Tuning an antibody against a cyanobacterial ferredoxin-type protein

The target is a protein from Cyanobacteriota that contains a 2Fe-2S ferredoxin-type domain. Its sequence is: MMIIQVRFLPDDITIEAQPGEPMLEVAKRAGISIPTGCLMGSCHACEVELEDGTPICACISAIPPGSQSITISLYTDLGW

The site spans strands and loops. It includes the target's R7, L9, P10, D11 and D12, an acidic group made up of E47, E49 and E51, and the stretch from T71 to the terminal W80.

The binder is an antibody Fv, numbered sequentially along each chain, and it starts as: VH: QVQLQESGPGLVKPSETLSLTCTVSGFSVSDADNHWVRQAPGKGLEWLGVINSNGNTNYNTPFTSRLTISVDTSKNQFSLKLSSVTAADTAVYYCARLGKFHHWHWGQGTLVTVSS VL: EIVLTQSPDFQSVTPKEKVTITCRASQSLKALLHWYQQKPDQSPKLLIKHYTLLMSGIPSRFSGSGSGTDFTLTINSLEAEDAATYYCQQLYSLPLTFGQGTKLEIK

Co-folded model of the target and the binder:
């Protein structure tokens, strides 16, 4: 059984996940709320950023295999 | 490609208003938080204030009575006005954009000297 | 307002050596701390966001670490081009604040 460490930023919370788990379910398990809208990847409300700067739509994404860890940055409105 | 460029007078007389404009390309000025930061010669960086994507402003406490930040969406610009300047306001002024995932884009900076 | 205190204020260093710069916050920031490099007559350059994420195009000799209130920027093998002033910045609350800066010079 492969365990992947998923780190959510900016909250700096890390949780274990398996390859193929829906990304929104992993975030929910970590207590992280990712905004959603269309749930189809077209409105970009669920957009997050991977460590290399690549944007992805979390609502249609799963935890990828092949790495022991990944880092996911959320859009965060800083309340200004 | 995101670019920011400051423009305005490099010399301002004491007691007058310092006025700068930041011209933005590569994104709409309405799509990010637009900030002003300054750096007095030989000193550190000082945050002045922000105008956010909703048009709301927040100014650093020492500047609340003197500072106005505004947006002109038709020109894709945002501006700074600092009234009642003194020699202490001499600095390089930077405009900066804070993007969706907290990436900063900075202008090149413009030196403004307050002198008689 | 959140105070960021950097250490040291100044360091003269030999090329190829490891350099460590610290930033201490007056309260917990979670991951909302950035590191900048600034060379004379240039705007600040974002090196690291969220205290660990190296920005695109920044050499891998730069890294960030820490937690909550204590953050460290490390240059693992110093190059001559790394001579600059380094700043930390918090994005946790307004007003946004910077550390006082750490100037690195080459011996």
């Amino acid at each position: 059984m492969m365990i992947i460490q998923v780190r959510f930023l900016p909250d700096d919370i890390t949780i274990e996940a398996q390859p193929g788990e829906p990304m929104l379910e992993v975030a929910k398990r970590a207590g992280i709320s990712i905004p959603t809208g269309c749930l189809m990847g077209s409105c970009h409300a669920c957009e997050v950023e991977l460590e290399d700067g690549t944007p992805i739509c979390a609502c249609i994404s799963a935890i990828p295999p092949g790495s022991q860890s990944i880092t996911i940055s959320l859009y965060t409105d800083l309340g200004w | 490609q995101v670019q920011l460029q400051e423009s305005g007078p490099g010399l301002v007389k004491p007691s007058e208003t310092l006025s700068l404009t930041c011209t933005v390309s590569g994104f709409s000025v309405s799509d990010a938080d637009n900030h002003w930061v300054r750096q007095a010669p030989g000193k550190g960086l000082e945050w002045l204030g922000v105008i956010n994507s909703n048009g709301n402003t927040n100014y650093n406490t020492p500047f609340t009575s003197r500072l106005t930040i505004s947006v002109d969406t038709s020109k894709n610009q945002f501006s700074l006005k600092l009234s009642s300047v003194t020699a202490a306001d001499t600095a390089v002024y930077y405009c900066a954009r804070l993007g969706k995932f907290h990436h900063w884009h900075w202008g090149q900076g413009t030196l403004v000297t307050v002198s008689s | 307002e959140i105070v960021l205190t950097q250490s040291p204020d100044f360091q003269s260093v030999t090329p190829k050596e490891k350099v460590t710069i610290t930033c201490r916050a007056s309260q917990s920031l979670k991951a909302l701390l950035h590191w900048y490099q600034q060379k004379p007559d240039q705007s600040p350059k974002l090196l690291i966001k969220h205290y660990t994420l190296l920005m695109s195009g920044i050499p891998s000799r730069f890294s960030g670490s820490g937690s909550g209130t204590d953050f460290t920027l490390t240059i693992n093998s110093l190059e001559a081009e790394d001579a600059a002033t380094y700043y930390c910045q918090q994005l946790y609350s307004l007003p946004l604040t910077f550390g006082q800066g750490t100037k690195l010079e080459i011996k």

None of these binders has been made or tested, so every structure and outcome here is computed. Each step applies substitutions to the best design so far, called the template.

Is the heavy-chain H102→Q + light-chain L94→M version a better binder than the starting design? Yes, it is predicted to be better, and it becomes the template. Heavy-chain Q102, in CDR-H3, keeps the histidine's hydrogen bond to the backbone of target T76 but gives up its contact with target L78. Light-chain M94, in CDR-L3, reaches both L78 and W80 of the target, where leucine met only W80. Heavy-chain N56 also settles against that tryptophan, while light-chain L91 leaves target L78. A flexible methionine may suit this hydrophobic tail, though either substitution could be responsible.

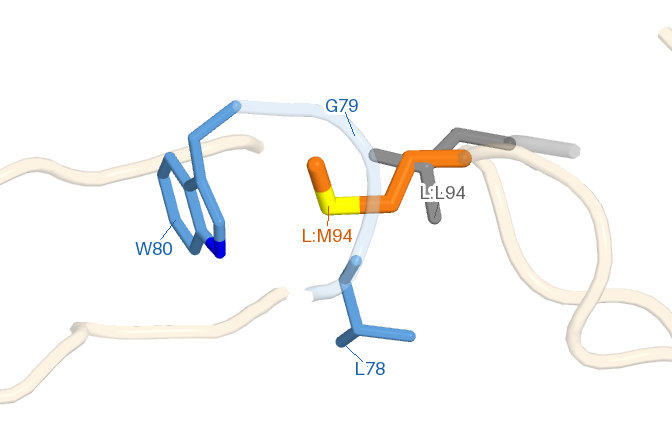
Light-chain L94→M beside target L78, G79 and W80, with the old side chain in gray, the new one in orange and target residues in blue. Throughout, dashed lines are the polar contacts of just the one model drawn; the discussion ignores those that don't recur across predictions.

Does the heavy-chain L98→Y + light-chain L32→F variant lose or gain affinity? It is predicted to lose a great deal. In the template, heavy-chain L98 rests on target L78 and light-chain L32 on target P10. With both enlarged to aromatic rings, the antibody cannot be placed reliably on the target. Crowding is a plausible cause, but there are no dependable new contacts to confirm it.

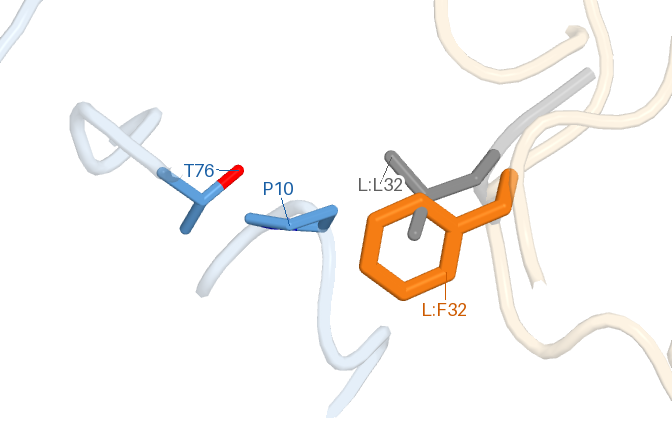
Light-chain L32→F near target P10 and T76.

Does heavy-chain K100→E + F101→G weaken or strengthen the binder's grip? It greatly weakens the predicted grip. Heavy-chain K100 forms a salt bridge with target E47 and leans on Y75, while heavy-chain F101 lies across the target's E47 to E49 and S73 to Y75. The variant has no trustworthy bound arrangement. Glutamate would bring like charges together and glycine removes the entire ring, so both probably hurt.

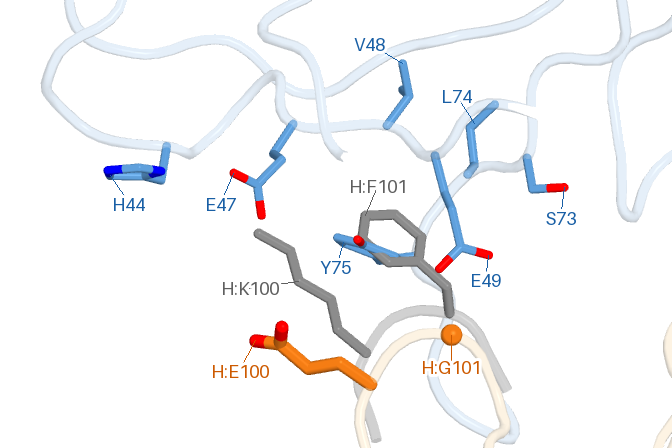
Heavy-chain K100→E + F101→G with target residues including E47, E49 and Y75.

Would heavy-chain N56→I + K100→W make a better binder than the template? No, it is predicted to make a poorer one. Heavy-chain I56 touches target W80 as the asparagine did, and light-chain L91 regains target L78. Heavy-chain W100 still lies against target Y75 but has no charge to pair with E47. The missing salt bridge is a likely cost.

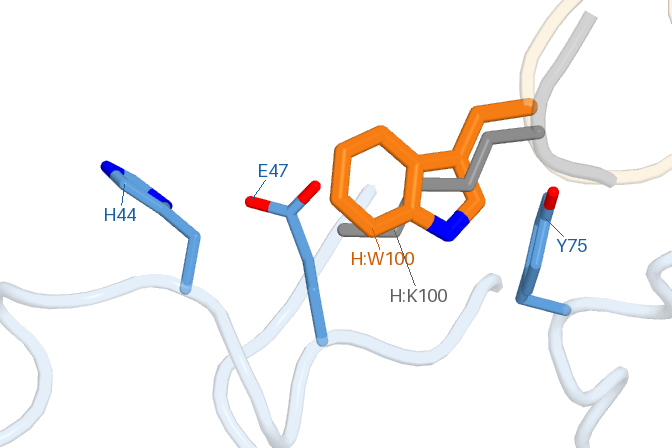
Heavy-chain K100→W beside target H44, E47 and Y75.

Is affinity lost or gained with heavy-chain V50→F + K100→L? Predicted affinity is lost. Heavy-chain L100 likewise keeps target Y75 and forfeits the bridge to E47. Heavy-chain F50 takes over the valine's contact with target W80, but heavy-chain N52 and N56 lose theirs, and heavy-chain H103 comes away from target E49. The larger ring may displace its CDR-H2 neighbours.

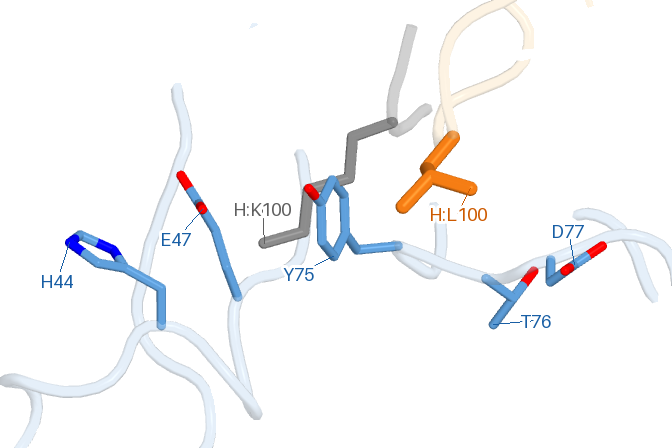
Heavy-chain K100→L with target residues including E47, Y75 and T76.

What does heavy-chain N58→K + L98→Q do to the grip? It strengthens the modelled grip, and both substitutions join the template. Heavy-chain K58 lies against target W80, as the asparagine did, and lysine's long, positively tipped side chain generally suits an aromatic ring. Heavy-chain Q98 only grazes target T76 and L78, where leucine rested on L78. Elsewhere, light-chain K30 adds packing against target D11, heavy-chain Q102 loses its hydrogen bond to target T76, and light-chain L53 leaves target T71. These mixed changes do not clearly explain the gain.

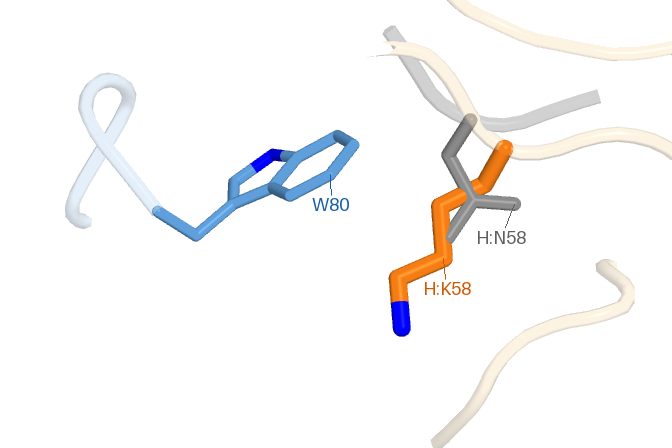
Heavy-chain N58→K next to target W80.

Does the light-chain L53→D + M94→I version bind better than this template? No, it is expected to bind less well. Light-chain L53, in CDR-L2, sits against target L9 and E51, and aspartate trades those contacts for a salt bridge with target R7. Light-chain I94 merely brushes target L78 and W80, where methionine lay against W80. The new charge pair apparently cannot repay the packing lost at the two positions.

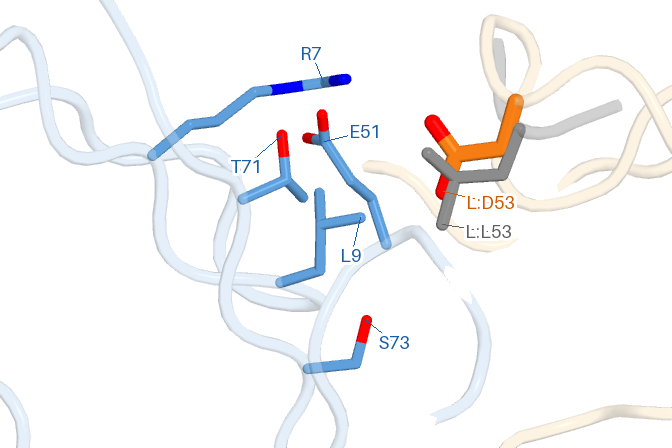
Light-chain L53→D among target residues including R7, L9 and E51.

Does affinity rise or fall with light-chain K30→V + H50→I? Computed affinity falls steeply. Light-chain V30 still touches target D11 but cannot form the lysine's salt bridge, while light-chain I50 keeps the histidine's contact with target L9. Light-chain A31 also loses both its packing and its backbone hydrogen bond with target P10, which suggests that CDR-L1 has loosened from this target loop.

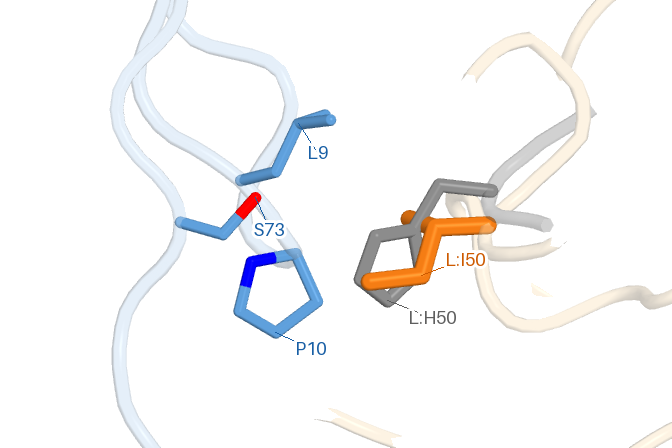
Light-chain H50→I near target L9, P10 and S73.

Is the grip tighter or looser after heavy-chain N54→Y + light-chain A31→L? It is predicted to be much looser. Heavy-chain N54 hydrogen-bonds to the backbone of target G79, whereas tyrosine finds no lasting partner. Light-chain L31 keeps target D12 but loses the alanine's packing and backbone bond with P10. Light-chain K30 and H50 also let go of target D11 and L9, respectively. A small side chain at light-chain 31 probably allows the two backbones to approach closely.

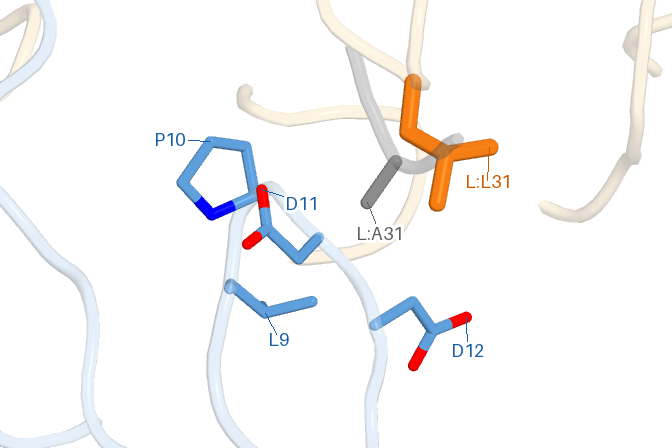
Light-chain A31→L beside target L9, P10, D11 and D12.

Is heavy-chain V50→L + light-chain K30→R an improvement on the template? No, it is predicted to be a far poorer binder. Heavy-chain L50 still meets target W80, and light-chain R30 retains both the packing and the salt bridge with target D11. The contacts do not explain the drop. Both replacements are larger, and conserving chemistry need not conserve fit.

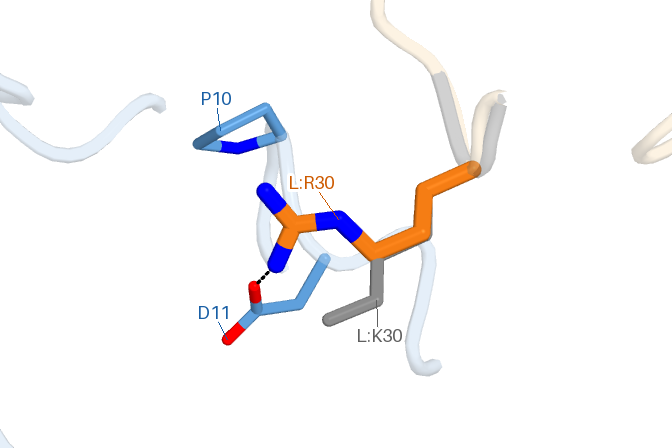
Light-chain K30→R next to target P10 and D11.

Does the heavy-chain N52→G + light-chain L53→F variant gain or lose affinity? It loses heavily in the prediction. Heavy-chain N52 rests on target W80, which glycine scarcely reaches. Light-chain F53 keeps the leucine's contact with target E51 but loses L9, so a bigger hydrophobic side chain does not necessarily bring more hydrophobic contact. Either loss could contribute.

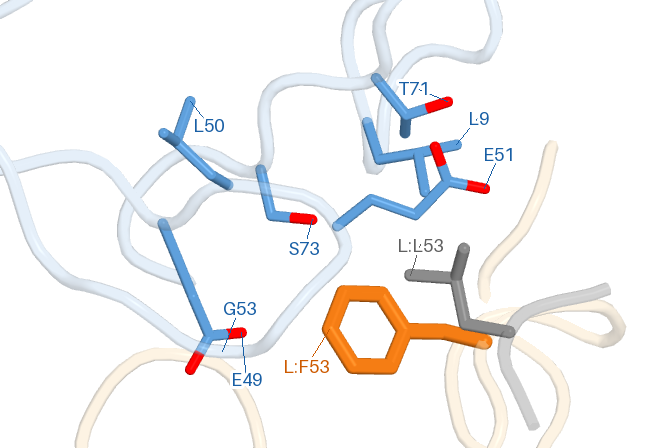
Light-chain L53→F among target residues including L9, E51 and T71.

Would heavy-chain F101→R + light-chain Y51→N strengthen or weaken the hold on the target? It severely weakens the predicted hold, and no reliable complex emerges. The broad packing of heavy-chain F101 goes, along with light-chain Y51, which hydrogen-bonds to target R7 and D12 and lies against D12. Arginine might look well matched to target E47 and E49, but it probably cannot replace a ring that also covers V48, L74 and Y75.

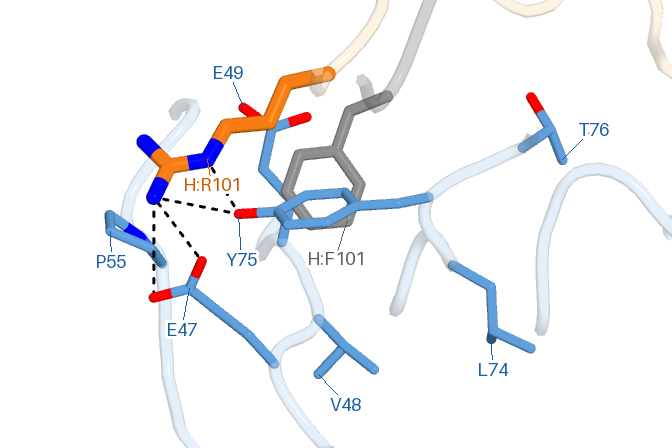
Heavy-chain F101→R with target residues including E47, V48, E49 and Y75.

Does heavy-chain S53→T + light-chain L32→V give a better binder? No, the modelled binder is poorer. Heavy-chain S53 hydrogen-bonds to the backbone of target L78, while threonine, despite its own hydroxyl, makes no persistent contact. The shorter light-chain V32 only skims target P10, on which leucine rested. Each small change removes an interaction, and both may matter.

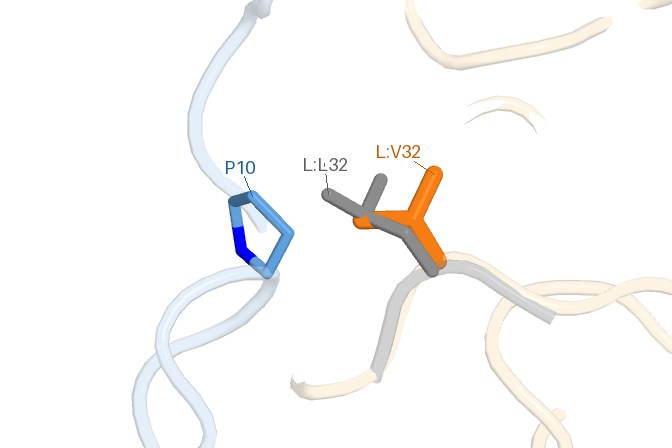
Light-chain L32→V beside target P10.

Which way does affinity move with light-chain Y51→W + T52→D? Predicted affinity goes down. Light-chain W51 stays against target D12 but lacks the tyrosine's hydrogen bonds to R7 and D12. Light-chain D52 replaces the threonine's hydrogen bond and packing at target R7 with a salt bridge, and light-chain H50 picks up target P10. The original hydroxyl groups seem to serve this patch better than an added charge.

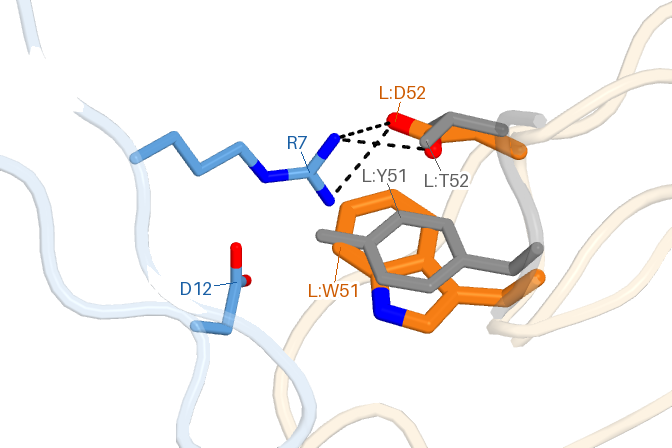
Light-chain Y51→W + T52→D with target R7 and D12.

Does light-chain L32→I + T52→Y loosen or tighten the grip? It loosens the computed grip sharply. Light-chain I32 still meets target P10. Light-chain Y52 lies against target R7 and L9 and hydrogen-bonds to T71, but the threonine's hydrogen bond to R7 is gone, and light-chain K30 loses its packing against target D11. Those losses, or the strain of fitting a large ring, may outweigh the new contacts.

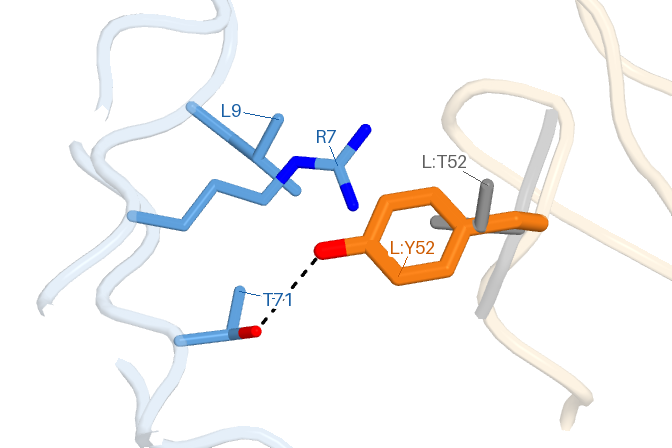
Light-chain T52→Y near target R7, L9 and T71.

Is the light-chain L53→I + L91→T version better than the template? Yes, it is predicted to bind better, and both substitutions are carried forward. Light-chain I53 keeps the leucine's contacts with target L9 and E51, which neither aspartate nor phenylalanine fully managed. Light-chain T91 lightly brushes target L78, where leucine had no stable contact. The contacts change too little to explain the gain or to assign it to one substitution.

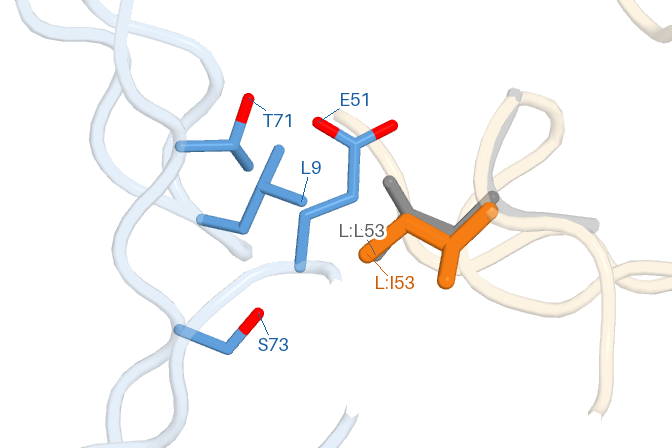
Light-chain L53→I beside target L9, E51, T71 and S73.

Does heavy-chain D33→W + light-chain K49→H gain or lose affinity? Neither: predicted affinity is about the same, and the template stays. Heavy-chain W33, in CDR-H1, settles against target D77 and W80, where aspartate only grazed L78 and W80. Meanwhile the light-chain framework residue K49 gives up its salt bridge with target E49, which histidine hardly reaches. A gain and a loss may be cancelling.

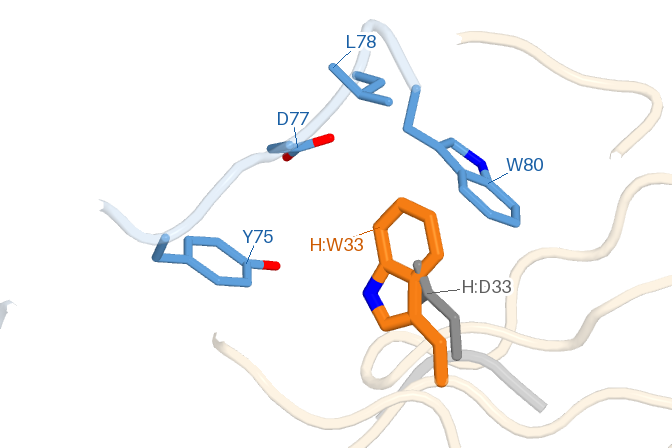
Heavy-chain D33→W with target Y75, D77, L78 and W80.

Is the grip weakened or strengthened by heavy-chain K100→M + light-chain M94→F? The predicted grip is essentially unchanged, so the template is kept. Heavy-chain M100 loses the salt bridge to target E47, but stays on Y75 and gains a backbone-to-backbone hydrogen bond with T76. Light-chain F94 touches target L78 as well as the W80 that methionine reached. The bridge therefore appears replaceable when other contacts compensate.

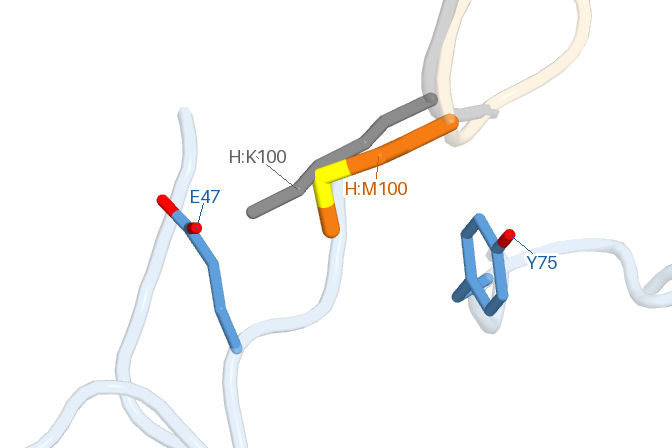
Heavy-chain K100→M beside target E47 and Y75.

The best design carries heavy-chain N58→K + L98→Q + H102→Q and light-chain L53→I + L91→T + L94→M. It is predicted to bind far better than the start, and its interface is modelled with confidence. Its sequence is: VH: QVQLQESGPGLVKPSETLSLTCTVSGFSVSDADNHWVRQAPGKGLEWLGVINSNGNTKYNTPFTSRLTISVDTSKNQFSLKLSSVTAADTAVYYCARQGKFQHWHWGQGTLVTVSS VL: EIVLTQSPDFQSVTPKEKVTITCRASQSLKALLHWYQQKPDQSPKLLIKHYTILMSGIPSRFSGSGSGTDFTLTINSLEAEDAATYYCQQTYSMPLTFGQGTKLEIK

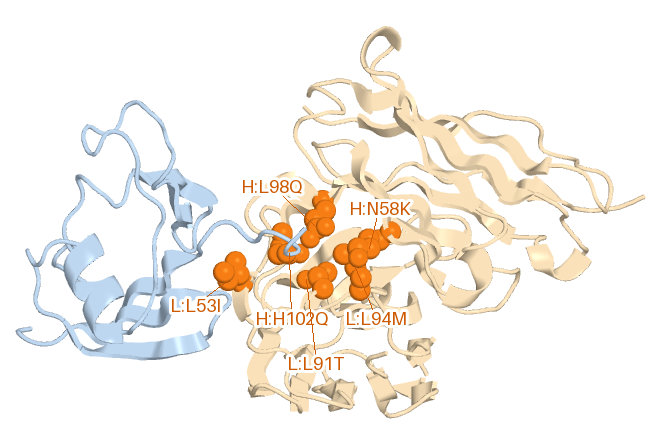
The whole final complex, with the target in pale blue, the binder in pale orange and the side chains that differ from the start as orange spheres.

What, then, does this target want? Because the substitutions come in pairs, preferences at single positions are inferences. At the acidic patch, the predictions favor the ring of heavy-chain F101 spread over target E47 to E49 and S73 to Y75. Around it, heavy-chain K100 pairs with target E47, and light-chain K49 and heavy-chain H103 engage target E49. Designs that drop either lysine break even only when they gain contacts elsewhere.

Along target R7 to D12, the predictions favor a close light-chain fit: lysine at 30 for target D11, a small alanine at 31 and leucine at 32 for target P10, and the hydroxyls of light-chain Y51 and T52 for target R7, with the tyrosine also bonding to D12. Light-chain 53 does best as an aliphatic residue that reaches both target L9 and E51.

Around target W80, the favored surroundings are heavy-chain V50, N52, N56 and K58 with light-chain M94, while glutamines at heavy-chain 98 and 102 meet target L78 and T76. The predictions argue against removing the ring at heavy-chain 101, adding bulk at heavy-chain 50 or light-chain 31, and exchanging CDR-L2's packing and hydrogen bonds for a salt bridge to target R7.